The target was a phosphopantetheine-binding protein from Paenibacillus.

Target sequence: MNRDQCKQQLLEVMRTKLNLHHIERLEEKMHLQEELRIDSVTLIQLLVYIELEMGYEVPDEDIEPSTFKTVEGLIDFIATLERNDLHQVSVQSNTEDKQ

Starting nanobody (VHH) binder, numbered sequentially along the chain: EVQLVESGGGLVQAGDSLRLSCTASGRRYGRRNRAWFRQAPGKEREFVSVIRMKKGRTDYADSVRGRFSISADSAKNTVYLQMNSLKPEDTAVYYCAVVLLFGPDRAELESGVSHWGQGTQVTVSS

This is the structural model for those sequences.
């Protein structure tokens, strides 16, 4: 996974799904709560959209939102996740199989 | 995507029992956590019960603990809410939900919901 692509996808989710229009760009050193004003409720919602919109399988156990302090930490977490099979199947069916 | 279909609602007398069912279509989310919420007229939607499908753990709102019981049939991707000793205060639309994540407090319970059913009406008369 490309970290710049991950930042861009995260920015898109933050702006379009969470309506965080004050966020115009992401830098890895930025703090989620103090700089981006993402509270714990919003962070839970962001993790849900990481699965639904970005195509990752987010674990449903033992995730504490307070452990994510920076954009870098969030990207590192995403790098540990597996990809969503349903998302991948949809892409493959669009790549054409004329058989 | 997943679709959630609730059934089993209806009109009953105080003290009666009802069993609600929630069946998930789609293989992906059938093993995720499933919850029941309810919304009475003029009130905010509130948590009722949840089952963690992988671990089998359950939890309940204090207002229903001891009266309601949540269970699952994983082979059918179906979750049940057995509601005993119903009271007029239990009158509400009951919603099934897929919960991907749990927050540490009540305000975060709905924030981790990924999919909602359309709801089933339960009316308990005096």
């Amino acid at each position: 996974m490309n970290r710049d692509q991950c930042k861009q996808q995260l920015l898109e989710v933050m702006r379009t799904k969470l309506n965080l229009h004050h966020i115009e760009r992401l830098e890895e050193k930025m703090h989620l709560q103090e700089e981006l004003r993402i509270d714990s409720v919003t962070l839970i919602q962001l993790l849900v959209y990481i699965e639904l919109e970005m195509g990752y399988e987010v674990p449903d156990e033992d995730i504490e939102p307070s452990t994510f302090k920076t954009v870098e930490g969030l990207i590192d977490f995403i790098a540990t996740l597996e990809r969503n099979d349903l998302h991948q199947v949809s892409v493959q069916s669009n790549t054409e199989d004329k058989q | 995507e997943v679709q959630l279909v609730e059934s089993g609602g209806g009109l009953v007398q105080a003290g009666d029992s009802l069993r609600l069912s929630c069946t998930a279509s789609g293989r992906r989310y059938g093993r995720r956590n499933r919850a029941w919420f309810r919304q009475a007229p003029g009130k905010e939607r509130e948590f009722v019960s949840v089952i963690r499908m992988k671990k089998g753990r359950t939890d309940y709102a204090d207002s229903v603990r001891g009266r309601f019981s949540i269970s699952a049939d994983s082979a059918k991707n179906t979750v049940y809410l057995q509601m005993n000793s119903l009271k007029p205060e239990d009158t509400a639309v009951y919603y099934c939900a897929v919960v991907l994540l749990f927050g540490p407090d009540r305000a975060e319970l709905e924030s981790g919901v990924s999919h909602w059913g359309q709801g089933t009406q339960v009316t308990v008369s005096s």

All structures and effects on binding described here were predicted, and none was measured.

## Design 1: G112N

Much weaker binding to the target was computed for G112N. G112, in the binder's CDR3, had only grazed target I44 and V48, and the mutant could not be placed reliably. Asparagine may have been too large or too polar beside these hydrophobic helix residues. The starting nanobody remained the parent sequence.

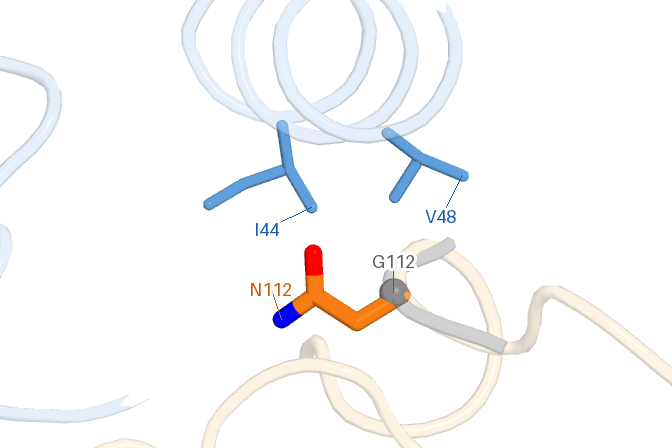
G112N overlaid on the parent pose near target I44 and V48, with the old side chain gray, the new one orange and target residues blue. The close-ups each come from a single predicted structure, whose polar contacts are dashed; the text counts only contacts that most of the models share.

## Design 2: R28E/R31N/G112A

With R28E/R31N/G112A, the binder was expected to bind less tightly. In CDR1, R28 had rested against target L86 and R31 had lacked a stable partner, while G112 had skimmed target I44 and V48. The mutations made CDR1 less positive, but without a dependable binding geometry the loss could not be traced to any one of them.

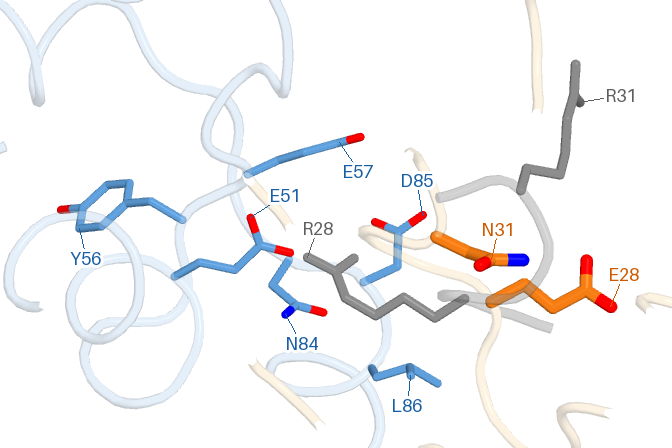
R28E and R31N overlaid on the parent pose, near target E51, N84 and L86.

## Design 3: L101A/S111N/G112N/S114N

The binder was changed by L101A/S111N/G112N/S114N, and severe impairment of binding was predicted. In CDR3, L101 had lain against target L47, V58 and I63, S111 against target I44, and S114 against target L52. The mutant's placement was uncertain. Shortening L101 plausibly sacrificed hydrophobic contact, although G112N had been very unfavorable by itself.

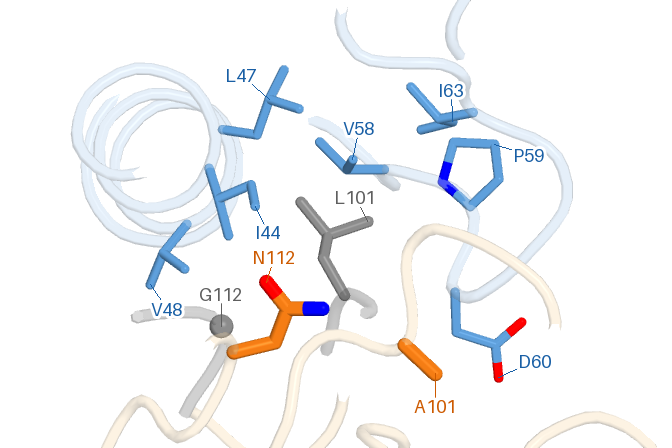
L101A and G112N with target I44, L47, V48, V58 and I63.

## Design 4: R28H/S111T/V113S/S114N

For R28H/S111T/V113S/S114N, binding was expected to fall sharply. Binder R28, S111 and S114 had contacted target L86, I44 and L52, respectively, and V113 had brushed target V48. All the mutations therefore altered residues facing nonpolar side chains, but no trustworthy complex emerged to show which mattered.

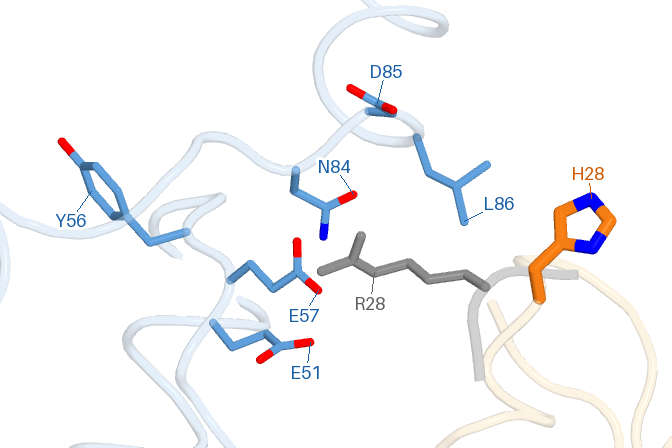
R28H overlaid on the parent pose, near target E51, N84 and L86.

## Design 5: N33Y

The prediction for N33Y was that binding deteriorated. N33, in CDR1, had made marginal contact with target D60, and the mutant's orientation was unresolved. A bulky aromatic ring may have fitted poorly beside this acidic loop.

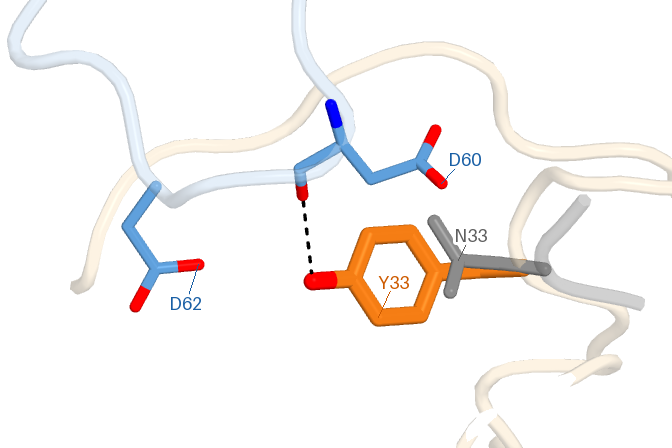
N33Y with target D60 and D62.

## Design 6: L101F/G103V/E108Q/S111A

Tighter binding was computed for L101F/G103V/E108Q/S111A. In CDR3, F101 kept the leucine's contacts with target L47, V58 and I63 and also reached I44. V103 settled against target I44, which glycine had only grazed, and A111 preserved the serine's contact there. Q108 also met target I44, giving up the glutamate's hydrogen bond to target S40 and contact with V41. Elsewhere, binder Y29 gained packing against target E51, and binder K55 lost its salt bridge to target E61.

Fuller nonpolar coverage of target I44 was a plausible explanation, although no mutation was isolated. This design became the parent sequence.

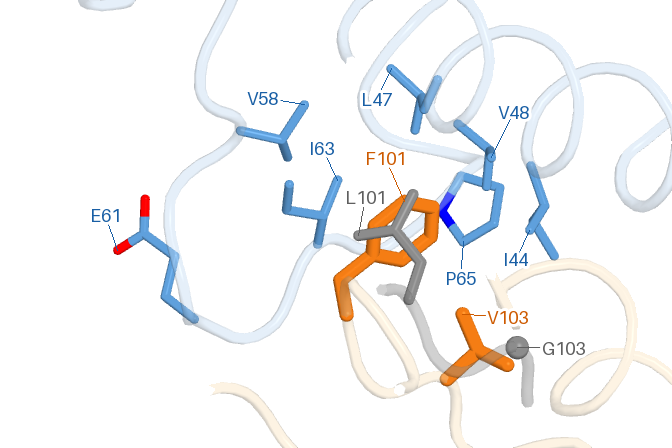
L101F and G103V with target I44, L47, V58 and I63.

## Design 7: Y29R/F102M/V103L/Q108S

With Y29R/F102M/V103L/Q108S, the binder was expected to bind less tightly than its new parent. Y29, in CDR1, had hydrogen-bonded to target E51 and leaned on E51 and L52. In CDR3, F102 had skimmed target E61–I63, while V103 and Q108 had covered target I44. The mutant could not be positioned with confidence, leaving the cause open.

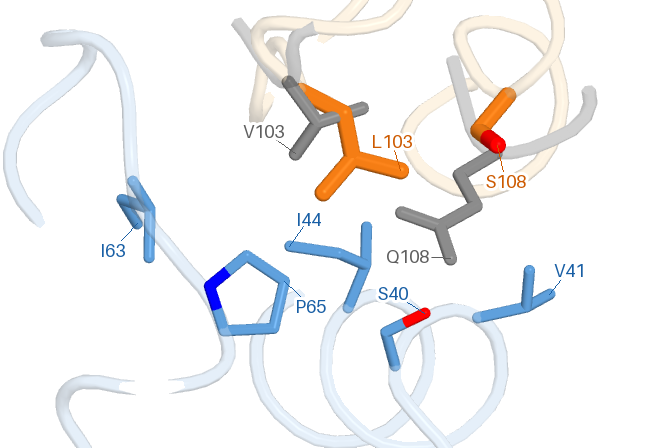
V103L and Q108S with target S40, V41, I44 and P65.

## Design 8: Y29G/F101G/F102W/V113L

Introducing Y29G/F101G/F102W/V113L impaired predicted binding. The glycines removed the binder's Y29 ring from target E51 and L52, and its F101 ring from target I44, L47, V58 and I63. Binder F102 and V113 had made only light contacts. Lost aromatic packing was a reasonable inference, but no reliable structure supported it.

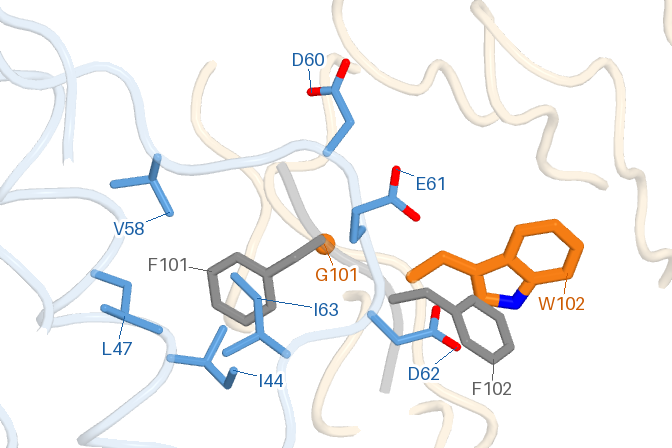
F101G and F102W with target I44, L47, V58, D62 and I63.

## Design 9: Y29R/R32K/N33K/L100R

For Y29R/R32K/N33K/L100R, binding was predicted to fall. In CDR1, R29 lost the tyrosine's contacts, and K32 lay against target D60, lacking the arginine's salt bridge to target E51 and hydrogen bond to the V58 backbone. R100, in CDR3, took over both interactions and paired with target D60, replacing the leucine's packing against target V48 and E51. Binder K33 exchanged a hydrogen bond to target D60 for a salt bridge to D62.

Binder R31 also gained salt bridges, while Q108 left target I44. The new ion pairs, which are costly to desolvate, may not have repaid the lost packing.

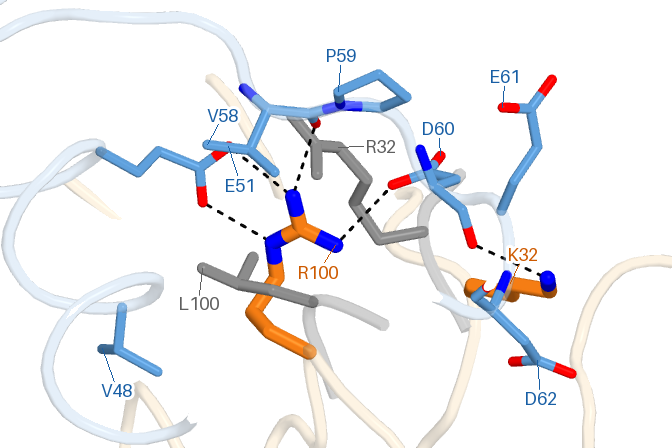
L100R and R32K with target V48, E51, V58 and D60.

## Design 10: R32K/L100A/F102D

The modelled result for R32K/L100A/F102D was that binding deteriorated. Binder K32 retained the interactions with target E51 and V58, but A100 made only glancing contacts where leucine had pressed against target V48 and E51. Binder D102 formed a backbone hydrogen bond with target I63 yet brought negative charge beside target D62, which lost its salt bridge to binder R52. Reduced packing and repulsion could both have contributed.

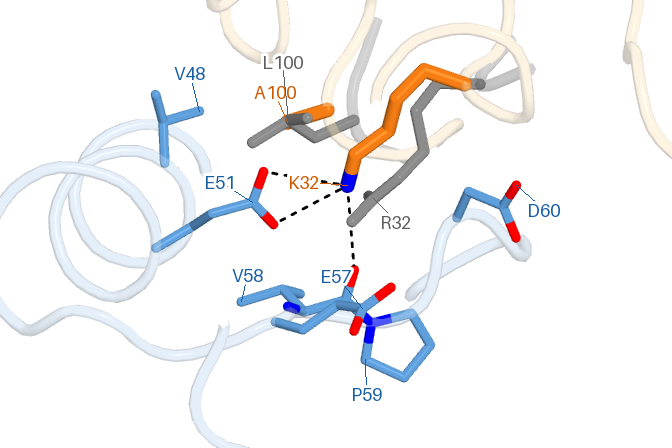
R32K and L100A with target V48, E51 and V58.

## Design 11: R31G/R52Y/F102D

Essentially unaltered binding was computed for R31G/R52Y/F102D. Binder G31 just reached target D60, R52Y removed a CDR2 salt bridge to target D62, and D102 again sat near that like charge. New salt bridges from binder K54 and K55 to target D60 and D62, respectively, may have compensated. The parent sequence was kept.

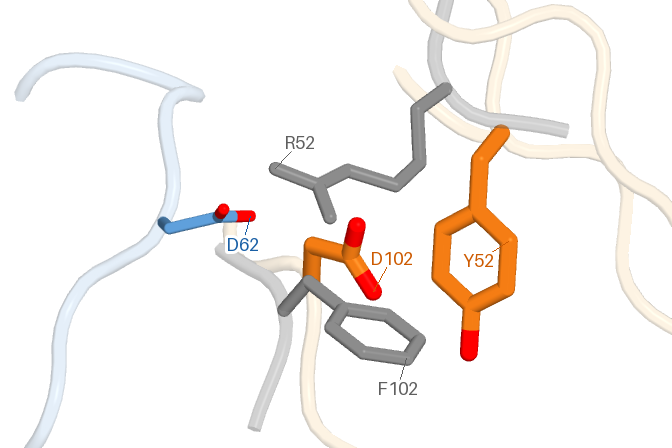
F102D and R52Y with target D62.

## Design 12: R32Y

With R32Y, the binder was expected to bind less tightly. The arginine had formed a salt bridge with target E51 and a hydrogen bond to the V58 backbone, whereas tyrosine found no lasting partner. Binder Y29 also lost its packing against target E51. This single mutation suggested that the site suited a flexible, positively charged donor.

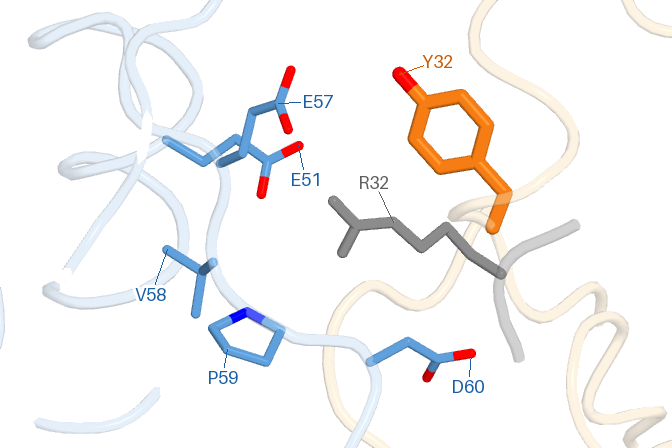
R32Y with target E51, V58 and D60.

## Design 13: G112A

The binder was changed by G112A alone, and a large enhancement of binding was predicted. Like glycine, alanine only brushed target I44 and V48, so its own contacts did not explain the gain. Binder F101 and F102 gained packing against target D60 and D62, respectively, while N33 lost its hydrogen bond to target D60. The methyl group may have steadied CDR3 without crowding it.

The same mutation had appeared in the unfavorable design 2, but with other mutations and a different parent. Design 13 became the parent sequence.

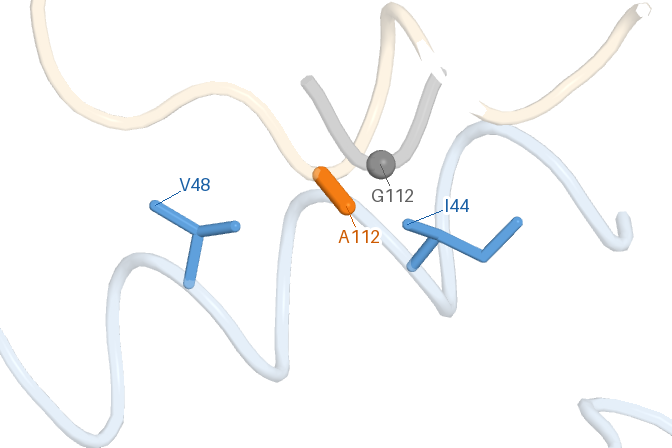
G112A with target I44 and V48.

## Design 14: R31T/N33P/F102S

For R31T/N33P/F102S, binding was expected to fall. Binder T31 grazed target D60 rather than Q99, and P33 met D60 more closely than asparagine had. Binder S102 kept the contact with target D62 and the backbone hydrogen bond with I63. These contacts did not account for the decline.

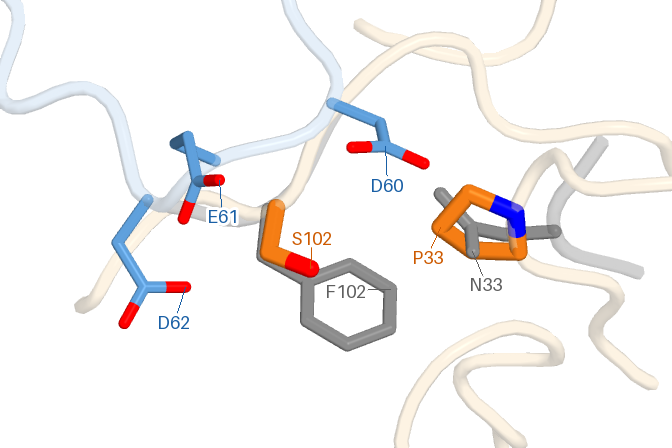
F102S and N33P with target D60, E61 and D62.

## Design 15: R27D/R32Y/K55S

The prediction for R27D/R32Y/K55S was that binding deteriorated markedly. Binder D27 lost the arginine's contacts with target T95 and E96, and K55S removed a salt bridge to target E61 present in this parent. Binder Y32 hydrogen-bonded to target E51 but lacked the arginine's salt bridge and its bond to the target V58 backbone. Although binder R28 now paired with target E51, removing positive charge near an acidic surface was probably costly.

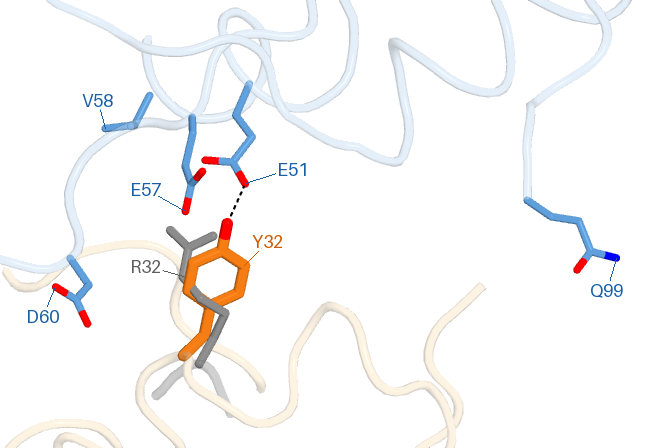
R32Y with target E51, E57, V58 and D60.

## Design 16: A112M

Far weaker binding was computed for A112M. Methionine made firmer contact with target I44 than alanine had, and binder V103 reached target P65, but F101 and F102 lost their packing against target D60 and D62. Together with G112N, this suggested that binder position 112 had room for only a small side chain.

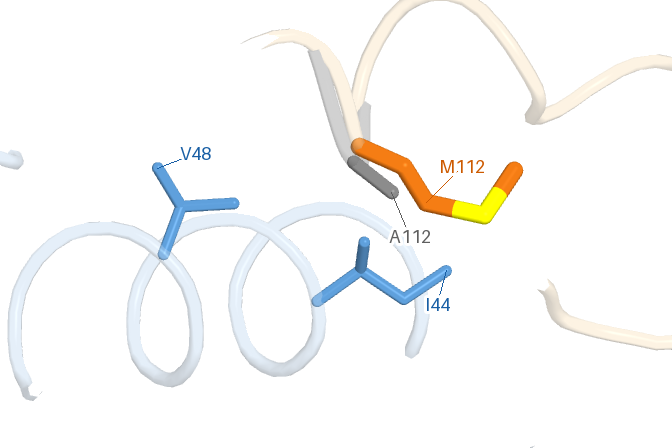
A112M with target I44 and V48.

## Design 17: R28Y/R32S/F101I

With R28Y/R32S/F101I, the binder was expected to bind much less tightly. Y28 grazed target L86 where arginine had rested on N84, and S32 lost the bonds to target E51 and V58. I101 retained target L47, V48 and V58 but no longer reached I44, D60 or I63. The binder shifted on the target, perhaps because polar and hydrophobic anchors were weakened together.

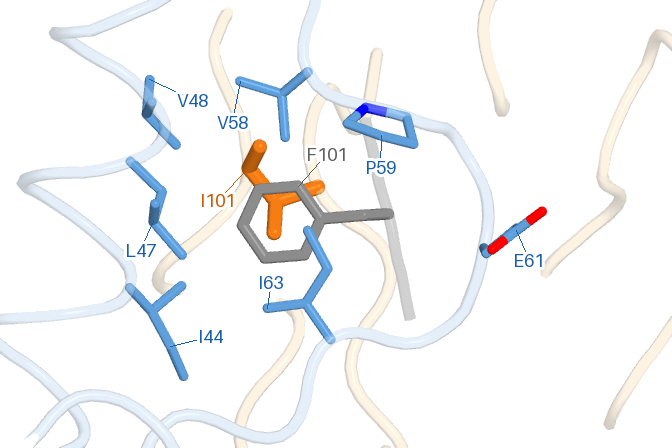
F101I with target I44, L47, V48, V58 and I63.

## Design 18: R34K/R57T/A107S

Introducing R34K/R57T/A107S enhanced predicted binding. These binder positions, in CDR1, CDR2 and CDR3, respectively, had no persistent target contact before or after mutation. Target D60 regained its hydrogen bond with binder N33 and lost its contact with binder F101. The benefit was presumably indirect, as the contacts offered no clear explanation. All three mutations were carried forward.

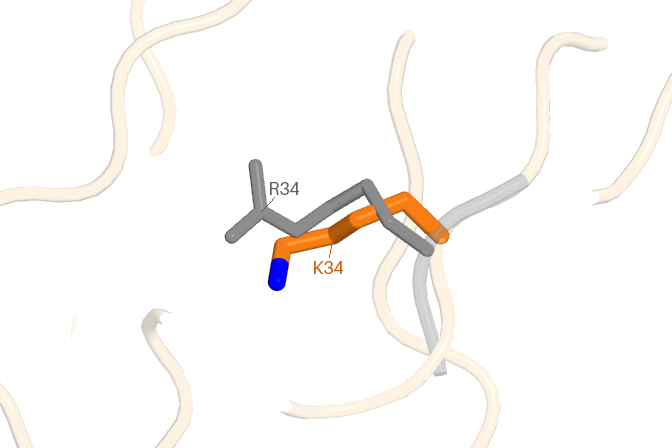
R34K, with no target residue near enough to be drawn.

## Final design and target preferences

Design 18 was the best overall, with a confidently modelled interface and much stronger predicted binding than the starting nanobody. It carried R34K/R57T/L101F/G103V/A107S/E108Q/S111A/G112A.

Final sequence: EVQLVESGGGLVQAGDSLRLSCTASGRRYGRRNKAWFRQAPGKEREFVSVIRMKKGTTDYADSVRGRFSISADSAKNTVYLQMNSLKPEDTAVYYCAVVLFFVPDRSQLEAAVSHWGQGTQVTVSS

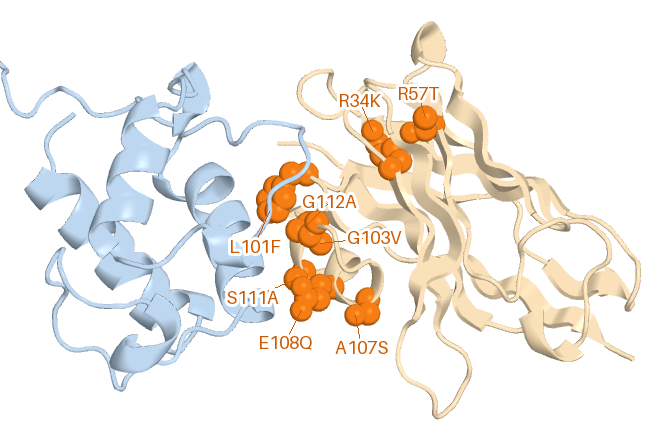
The final complex, with the target pale blue, the binder pale orange and side chains that differ from the start as orange spheres.

The predictions favored a largely nonpolar CDR3 face over the target's hydrophobic patch. Aromatic F101 spanned target I44, L47, V48, V58 and I63, aliphatic L100 covered target V48 and E51, and uncharged V103, Q108 and A111 surrounded target I44. The clearest single preference was for alanine at binder position 112.

At the target's acidic residues, the predictions favored cations and hydrogen-bond donors. In the final complex, binder R28 supplied the salt bridge to target E51 alongside a hydrogen bond from Y29, while R32 held the target V58 backbone. Binder N33 and R52 engaged target D60 and D62, respectively, and F102 paired backbone to backbone with target E61 and I63.

The predictions disfavored asparagine or methionine at binder position 112 and tyrosine at 32 or 33. On the less direct evidence of combined mutations, they also argued against replacing Y29, shrinking L100 or F101, or trading hydrophobic packing for additional salt bridges.